# Fitting an antibody to a small fungal protein

The antibody in this run covered a mixed surface on the NADH-ubiquinone oxidoreductase 10.5 kDa subunit of Neurospora crassa. A helix and neighboring strands formed a largely hydrophobic patch, bordered by polar loops and charged side chains.

Target sequence: MSGRFAFNKGLKEVRFLFCQTGEHSAATRSFLLRNYPAMKKDNPATPILIRDASGTLPKVYARFEFGKEKSQSLEGLSDQQIEETVSSLVKNNS

Starting antibody Fv: VH: QVQLVQSGAEVKKPGSSVKVSCKASGGSFILVVTHWVRQAPGQGLEWIGRIFPYNDGTNYNQKFKGRATITADKSTSTAYMELSSLRSEDTAVYYCARINFLKPASLDYWGQGTLVTVSS VL: QIQLTQSPSSLSASVGDRVTITCSASSSVSSVYWYQQKPGKAPKAWIYYTKKLASGVPSRFSGSGSGTDYTLTISSLQPEDFATYYCQQDSNNLFTFGGGTKVEIK

Backbone model:
């Protein structure tokens, strides 16, 4: 499950926002630590942007071709729920 | 078992620069910020700045802006702090430190410290 | 940048005493962190998010506070608690340390 994120071919970038120290971002940090290496290895041509800011609530964005963008809050989600959310977001165009 | 190993002590003349290294092992270097903190003899802790190696984003204590440069080399998992235009009050032990990314919020991992002595 | 003022700068107390250290911020912060430092050693994380004890920290330590005013309390001072304690905050990716409080055992 982890590390098997096959990105949709129309996905142009994925962005993560999070806080390095905030408790609200703890599960997002765990997800990134466990899954970022495999996500990058499996999708080397797709930019993965990871941006931290103090106090930033965790969120993921997916930008697709033709100007489409989707996002999802990661606040309050468990590590496993984040995996499911991110997987759904990056694999699905609709 | 994050470990941070710093470069050795240095003696510098006023007006010169020093570059201290901090090699990390264990955990993720790229996804975890590295901080630099100094402590002059008999004095408290003073934050210098930090770097996020994933994107090289930095933040500095305003006191050191223009003199401090923090960089990271992802291929060697090493962070650097360079301080220019050294003065005698820059004599201090310089530490690198990292947060516990999984159980945040404090600087849980510290290097052994690097003594920089600025004297004529 | 936010300034943190610790009080007192030093204190002497006997084993068994209750010790309280204060940390005052120049403007409101969401939480503070506390570090213990013994001579010749790097600081150790001690309390995070104002009141949560780091792993291995004895339960005689506690933290409290909000806004601009925070405290670290040792309910019954022990000889191993001889150290300097620092508070820290991290607003806007900018860290600030307090000036430290040196605790000496009589």
């Amino acid at each position: 499950m982890s590390g098997r994120f096959a990105f949709n071919k129309g996905l142009k970038e994925v962005r993560f926002l999070f806080c390095q120290t905030g408790e609200h971002s703890a599960a997002t940090r765990s997800f990134l630590l466990r899954n970022y290496p495999a996500m990058k290895k499996d999708n080397p041509a797709t930019p993965i942007l990871i941006r931290d800011a103090s106090g930033t609530l965790p969120k993921v964005y997916a930008r697709f071709e033709f100007g489409k963008e989707k996002s999802q809050s990661l606040e309050g989600l468990s590590d496993q729920q984040i995996e499911e959310t991110v997987s759904s977001l990056v694999k699905n165009n609709s | 078992q994050v470990q941070l190993v710093q470069s050795g002590a240095e003696v510098k003349k006023p007006g010169s620069s020093v570059k201290v290294s901090c090699k990390a092992s264990g955990g993720s270097f790229i996804l975890v910020v590295t901080h630099w903190v100094r402590q002059a003899p008999g004095q408290g802790l003073e934050w210098i700045g930090r770097i996020f190696p994933y994107n090289d984003g930095t933040n500095y204590n305003q006191k050191f802006k223009g003199r401090a440069t923090i960089t990271a080399d992802k291929s060697t998992s090493t962070a650097y702090m360079e301080l220019s235009s050294l003065r005698s009050e820059d004599t201090a032990v310089y530490y690198c430190a990292r947060i516990n990314f999984l159980k945040p919020a404090s600087l849980d991992y510290w290097g052994q410290g690097t003594l920089v002595t600025v004297s004529s | 940048q936010i300034q943190l003022t610790q009080s007192p700068s030093s204190l002497s107390a006997s084993v068994g005493d209750r010790v309280t250290i204060t940390c005052s911020a120049s403007s409101s912060v969401s939480s503070v962190y506390w570090y213990q430092q013994k001579p010749g050693k790097a600081p150790k994380a001690w309390i995070y998010y104002t009141k949560k004890l780091a792993s291995g920290v004895p339960s005689r330590f506690s933290g409290s506070g909000s806004g601009t005013d925070y405290t670290l309390t040792i309910s019954s001072l022990q000889p191993e608690d001889f150290a300097t304690y620092y508070c820290q905050q991290d607003s806007n990716n900018l860290f600030t340390f307090g000036g430290g409080t040196k605790v000496e055992i009589k």

Antibody residues are marked HC (heavy chain) or LC (light chain) and numbered sequentially along each chain; unmarked residues belong to the target. Each round tested replacements on the best design so far, the baseline. All structures were predicted, and every effect came from comparing computed interfaces rather than from measurement.

## Round 1

HC tyrosine 54 to phenylalanine was paired with LC aspartate 90 to glutamate. Of the two designs, the variant was by far the better predicted binder, and it became the baseline.

HC Phe54 gave up a hydrogen bond to the Ile48 backbone but stayed against hydrophobic Tyr36, Leu49 and Ile50. The longer LC Glu90, in CDR-L3, both packed against and hydrogen-bonded to Thr21 and Ser54, while LC Asn93 gained bonds to Ser54. Either replacement could have driven the gain.

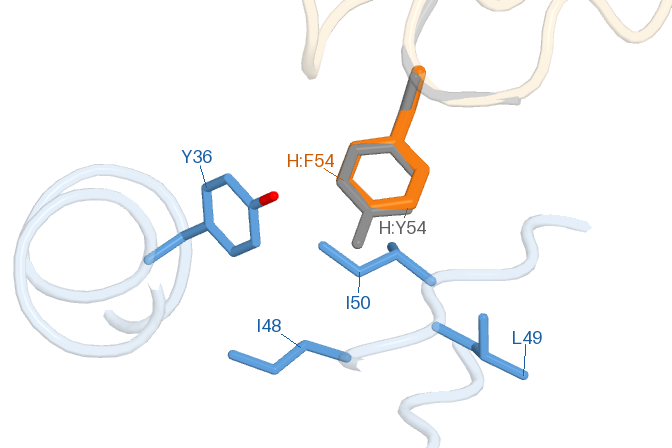
HC tyrosine 54 to phenylalanine beside Tyr36, Ile48, Leu49 and Ile50, with the old side chain gray, the new orange and the target's residues blue. Each close-up shows one of several predicted models, with close polar atoms joined by dashes; the text goes by what most predictions agree on, which may be fewer bonds.

## Round 2

With HC valine 33 to alanine and LC lysine 51 to serine, the antibody was predicted to bind about as before, so the baseline stayed.

In CDR-H1, HC Ala33 traded packing against Gln20 for a backbone hydrogen bond to it, perhaps an even exchange. LC position 51 made no lasting contact in either form.

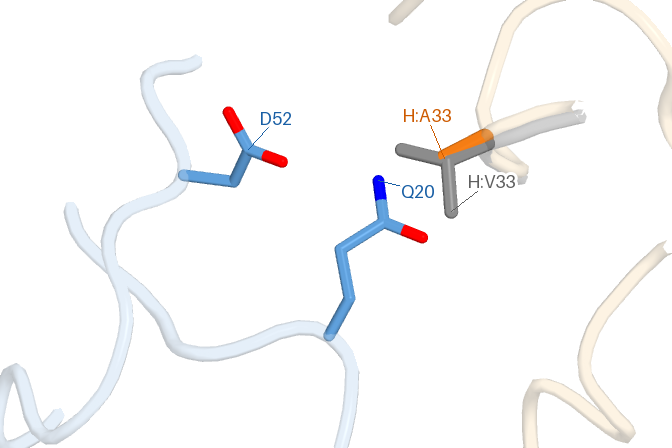
HC valine 33 to alanine, near Gln20 and Asp52.

## Round 3

This variant combined HC glycine 57 to alanine, LC lysine 51 to serine and LC serine 91 to tyrosine. Its predicted affinity was lower than the baseline's.

None of these positions did more than graze the target, suggesting an indirect cost. Elsewhere, LC Tyr49 lost its hydrogen bonds to the Thr21 and Glu23 backbones.

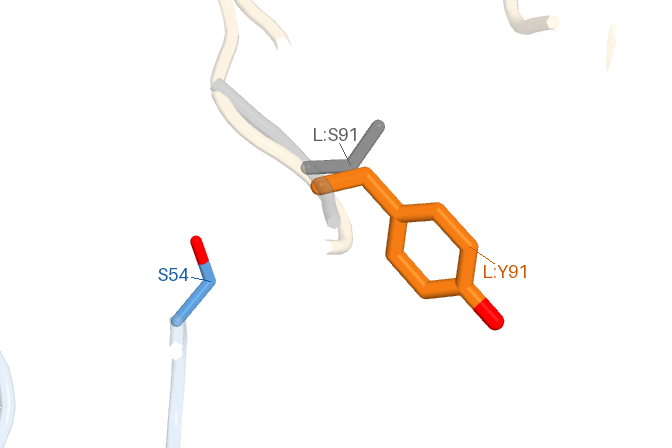
LC serine 91 to tyrosine, beside Ser54.

## Round 4

HC proline 104 to tyrosine came with LC lysine 52 to arginine, LC serine 91 to threonine and LC asparagine 93 to threonine. Predicted affinity was severely compromised.

HC Tyr104 spread across Thr21, Gly22, Glu23, Ala26 and Arg29, and LC Arg52 kept the Glu23 salt bridge. However, LC Thr93 lost the bonds to Ser54, and HC Leu31 and HC Ile99 released Gln20. Those losses may have outweighed the added surface.

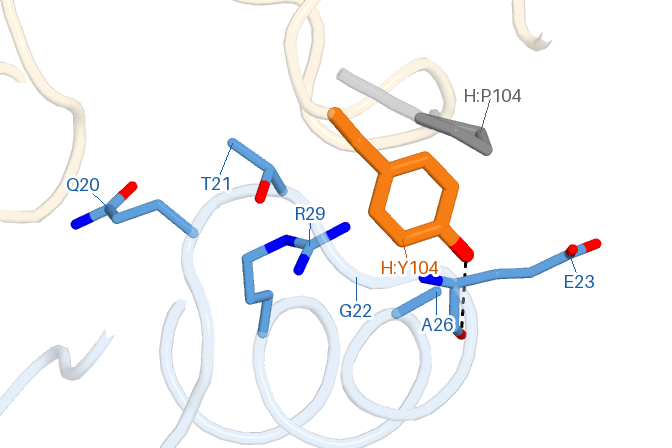
HC proline 104 to tyrosine, among Thr21, Glu23, Ala26 and Arg29.

## Round 5

Between the baseline and a variant carrying HC arginine 50 to alanine and LC tyrosine 49 to lysine, the baseline was much the stronger predicted binder.

Alanine removed the salt bridge from CDR-H2 to Asp52. LC Lys49 formed one with Glu23, but sacrificed the tyrosine's packing and its bonds to the target backbone.

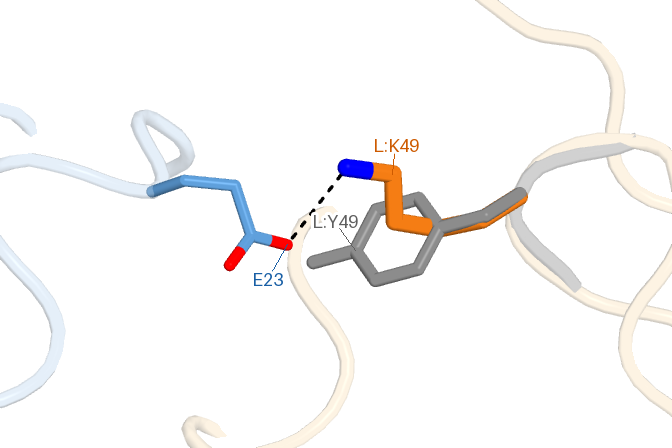
LC tyrosine 49 to lysine near Glu23, with the old binder overlaid on the new pose.

## Round 6

With HC valine 32 to tyrosine, HC phenylalanine 54 to tryptophan, HC proline 104 to aspartate and LC glutamate 90 to glutamine, the antibody was expected to bind far less readily.

It could not be placed reliably on the target, so no particular contact could explain the drop.

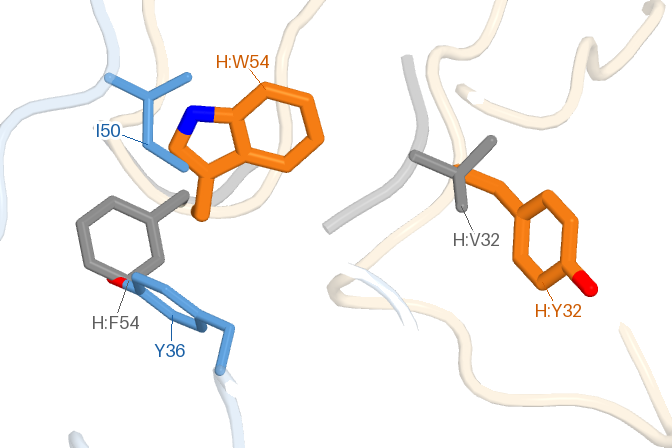
HC phenylalanine 54 to tryptophan and HC valine 32 to tyrosine, with Tyr36, Ile50 and the old binder overlaid on the new pose.

## Round 7

HC valine 33 to alanine, HC glycine 57 to alanine and LC lysine 51 to serine returned alongside LC serine 31 to tyrosine. Predicted affinity was higher than the baseline's, and all four were carried forward.

HC Ala33 again bonded to Gln20 through its backbone, and LC Tyr31, in CDR-L1, brushed Thr21 and Gly22. The other two made no stable contact. These modest changes did not clearly explain the gain.

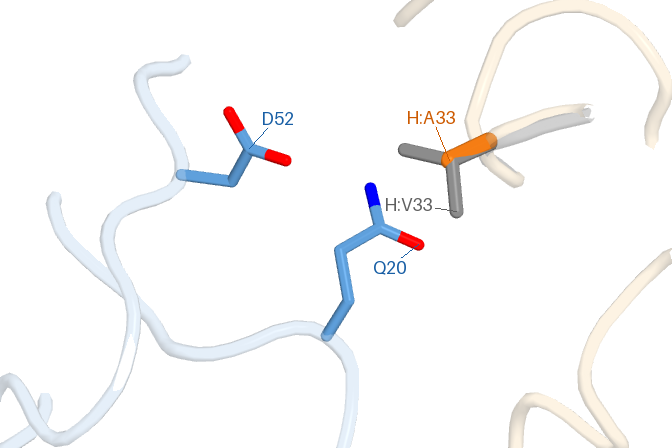
HC valine 33 to alanine, with Gln20 and Asp52.

## Round 8

For HC alanine 105 to serine with LC glutamate 90 to aspartate, computed affinity was compromised.

HC Ser105 added a hydrogen bond to Arg29. LC Asp90 kept the negative charge but no longer nestled against Thr21 and Ser54, and LC Asn93 lost bonds to Ser54, suggesting that glutamate's extra reach mattered.

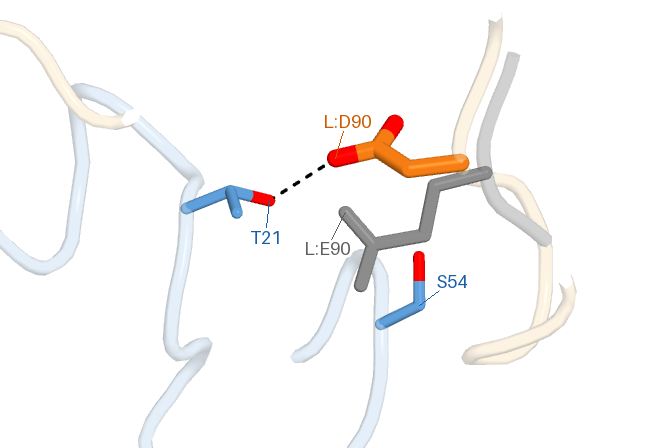
LC glutamate 90 to aspartate, beside Thr21 and Ser54.

## Round 9

Next came HC serine 106 to glycine, HC aspartate 108 to alanine and LC leucine 94 to isoleucine. Of the two designs, the variant was the slightly better predicted binder and became the baseline.

None of the new residues held the target. HC Pro104 settled against Thr21 and Arg29 as HC Ala105 left Thr21, possibly reflecting a small adjustment of CDR-H3.

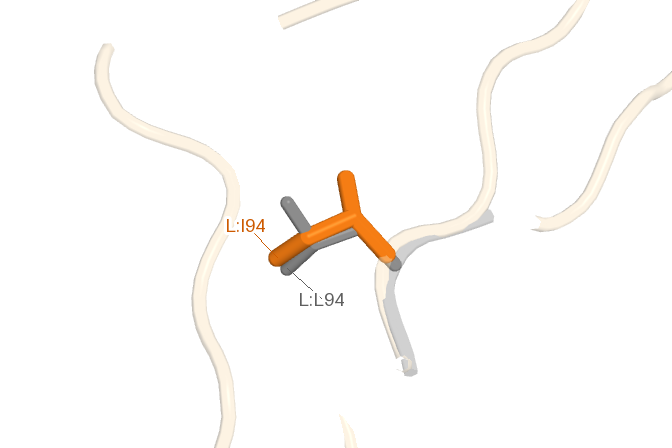
LC leucine 94 to isoleucine, with no target residue close enough to draw.

## Round 10

Carrying HC phenylalanine 54 to leucine, HC isoleucine 99 to serine, LC glutamate 90 to glycine and LC asparagine 93 to threonine, the antibody was predicted to bind much less readily.

The smaller side chains covered less. HC Leu54 lost Leu49, HC Ser99 lost Gln20 and only skimmed Thr21, and LC Gly90 let go of the target. LC Thr93 retained some bonding to Ser54.

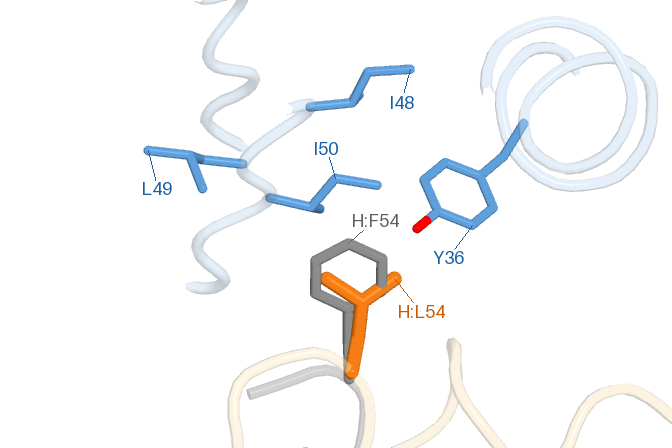
HC phenylalanine 54 to leucine, near Tyr36, Ile48, Leu49 and Ile50.

## Round 11

HC phenylalanine 52 to tyrosine, HC isoleucine 99 to leucine and LC phenylalanine 95 to asparagine gave lower predicted affinity than the baseline.

Both HC replacements kept their packing. HC Tyr52 gained a bond to the Ile50 backbone while HC Asn55 lost one, and LC Glu90 stopped packing against Thr21. LC position 95 had no lasting target contact, so any effect there was probably indirect.

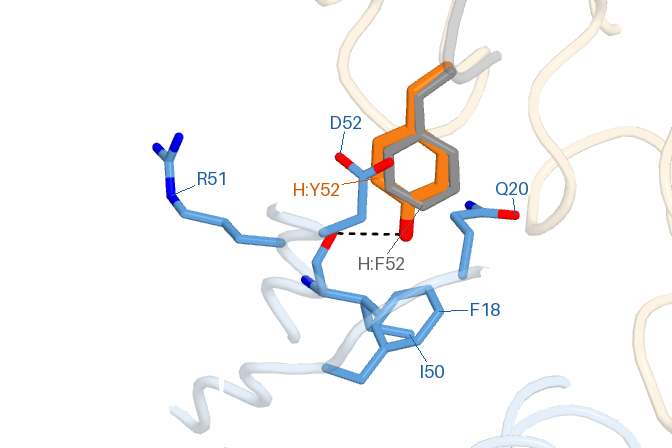
HC phenylalanine 52 to tyrosine, among Phe18, Ile50, Arg51 and Asp52.

## Round 12

This round made four replacements: HC phenylalanine 54 to isoleucine, HC phenylalanine 101 to tryptophan, HC leucine 102 to tryptophan and LC glutamate 90 to histidine. Modelled affinity was badly compromised.

HC Trp101 lost Leu33, and HC Leu31 lost Gln20, Leu32 and Leu33, perhaps because the larger rings fitted poorly along the helix. HC Ile54 also dropped Leu49, and LC His90 dropped Ser54.

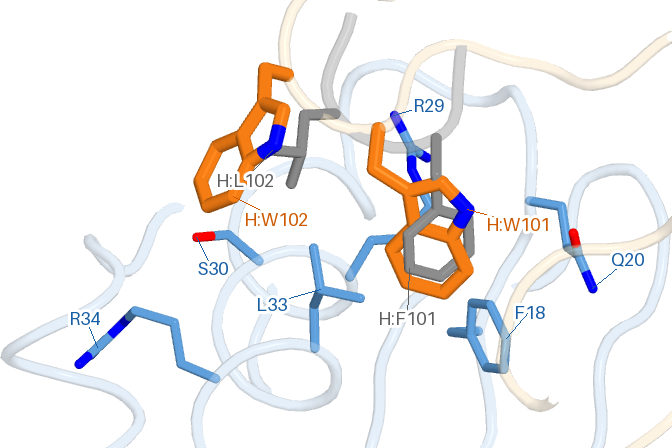
HC phenylalanine 101 and HC leucine 102, each to tryptophan, near Phe18, Arg29, Ser30 and Leu33.

## Round 13

Set against a variant with HC alanine 108 to methionine, LC glutamate 90 to aspartate and LC serine 91 to tyrosine, the baseline was the better predicted binder.

LC Asp90 hydrogen-bonded to Thr21 and Ser54 but again lacked glutamate's packing. The other replacements offered little contact, and HC Asn55 lost its bond to Ile50.

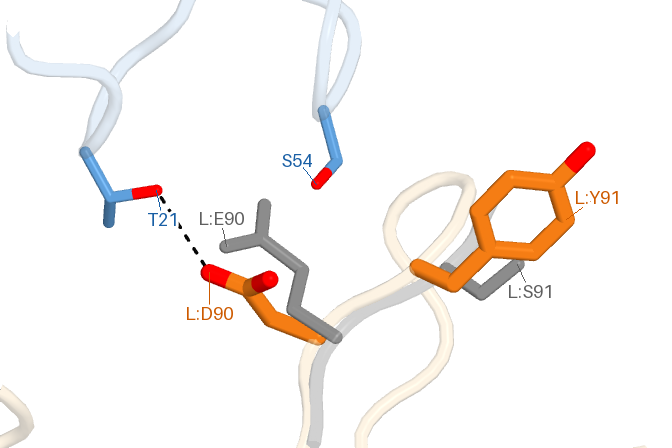
LC glutamate 90 to aspartate and LC serine 91 to tyrosine, beside Thr21 and Ser54.

## Round 14

With LC tyrosine 49 to arginine and LC glutamate 90 to asparagine, the antibody was expected to bind less readily.

As in round 5, a salt bridge to Glu23 displaced the tyrosine's bonds to the target backbone. LC Asn90 kept only a backbone bond to Ser54, so both positions lost Thr21.

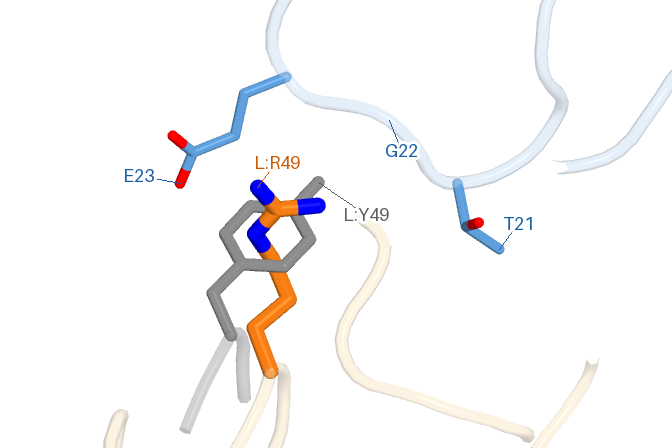
LC tyrosine 49 to arginine, near Thr21, Gly22 and Glu23.

## Round 15

For HC alanine 33 to proline with HC phenylalanine 52 to asparagine, predicted affinity was far below the baseline's.

HC Pro33, lacking an amide hydrogen, rested against Gln20 without the backbone bond. HC Asn52 bonded to Asp52 but surrendered the ring's broad contact with Phe18, Ile50, Arg51 and Asp52, probably a poor trade on these partly hydrophobic strands.

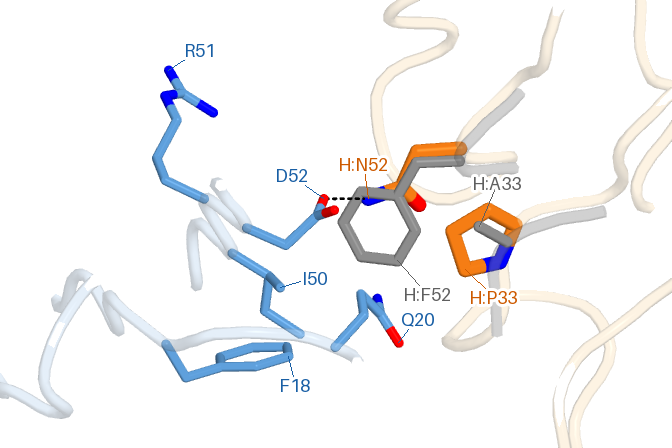
HC phenylalanine 52 to asparagine and HC alanine 33 to proline, among Phe18, Gln20, Ile50 and Asp52.

## Round 16

HC valine 32 to serine, HC phenylalanine 54 to serine and HC proline 104 to glutamine accompanied LC lysine 52 to histidine. Predicted affinity was compromised.

Small, polar HC Ser54 nearly vacated the hydrophobic patch, and LC His52 lost the Glu23 salt bridge. HC Gln104 gained a bond to the Gln20 backbone but left Arg29.

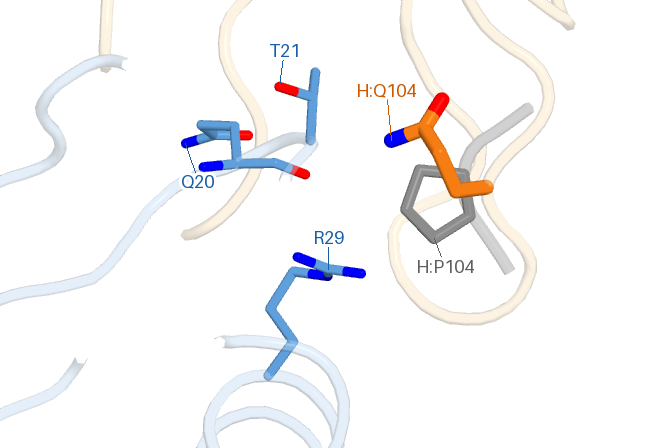
HC proline 104 to glutamine, near Gln20, Thr21 and Arg29.

## Round 17

Four positions reverted: HC alanine 33 to valine, HC phenylalanine 54 to tyrosine, LC tyrosine 31 to serine and LC glutamate 90 to aspartate. Of the two designs, the baseline was predicted to bind better.

HC Tyr54 regained its Ile48 bond, and HC Val33 kept the backbone bond to Gln20. However, LC Asp90 lost Thr21, and HC Phe52 withdrew from Arg51 and Asp52.

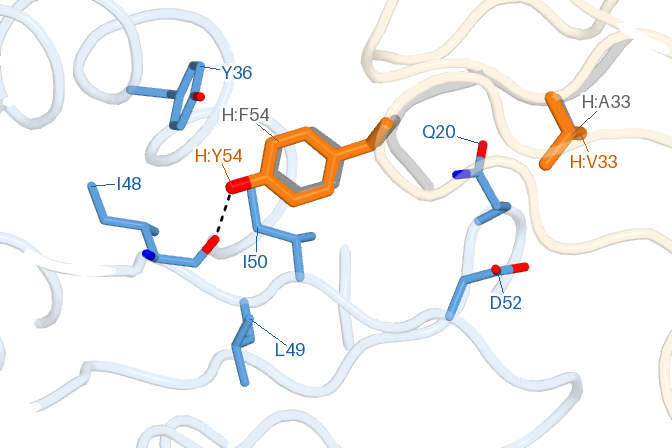
HC phenylalanine 54 to tyrosine and HC alanine 33 to valine, with Gln20, Tyr36, Ile48 and Ile50.

## Round 18

With HC alanine 105 to serine, LC serine 51 to asparagine, LC alanine 54 to valine and LC phenylalanine 95 to leucine, the antibody was predicted to bind much as before. The baseline stayed.

None of these positions engaged the target. HC Pro104's packing and LC Lys52's salt bridge disappeared, suggesting that neither was essential.

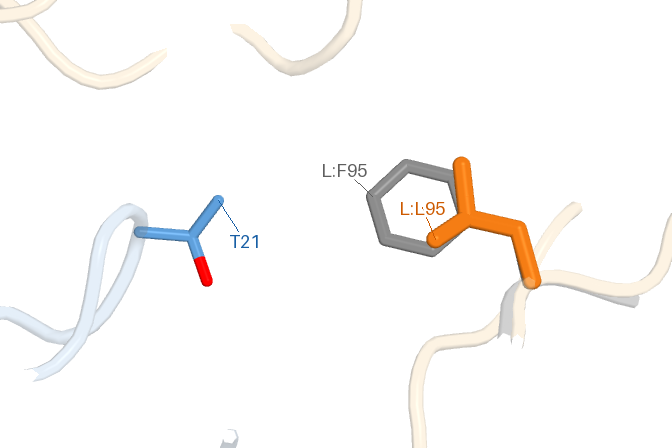
LC phenylalanine 95 to leucine, with Thr21.

## The resulting antibody

The best design came from round 9, accumulated the replacements of rounds 1, 7 and 9, and was predicted to bind far better than the start, with a confidently modelled interface.

Final sequence: VH: QVQLVQSGAEVKKPGSSVKVSCKASGGSFILVATHWVRQAPGQGLEWIGRIFPFNDATNYNQKFKGRATITADKSTSTAYMELSSLRSEDTAVYYCARINFLKPAGLAYWGQGTLVTVSS VL: QIQLTQSPSSLSASVGDRVTITCSASSSVSYVYWYQQKPGKAPKAWIYYTSKLASGVPSRFSGSGSGTDYTLTISSLQPEDFATYYCQQESNNIFTFGGGTKVEIK

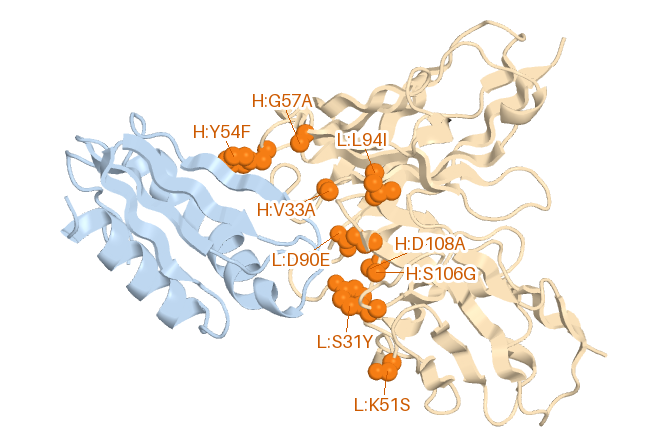
The whole final complex, with the target pale blue, the binder pale orange and side chains that differ from the start as orange spheres.

## What this target wanted

Replacements always came in groups, so preferences at single positions remained inferences. On the strands and helix, the predictions favored hydrophobic side chains: HC Phe52 over Phe18 and Ile50, HC Phe54 against Tyr36, Leu49 and Ile50, and HC Leu31, HC Phe101 and HC Leu102 around Leu33.

At the polar rim, they favored LC Glu90 spanning Thr21 and Ser54, LC Asn93 bonding to Ser54, and LC Tyr49 bonding to the Thr21 and Glu23 backbones. Gln20 was held by the CDR-H1 backbone and aliphatic HC Ile99. Positive HC Arg50 paired with Asp52, while LC Lys52's pairing with Glu23 appeared more dispensable.

The predictions disfavored designs that replaced LC Glu90, shrank HC Phe52 or HC Phe54, removed HC Arg50, exchanged LC Tyr49 for a positive charge, or introduced tryptophans at the hydrophobic patch. They generally favored preserving close packing over trading it for a new polar contact.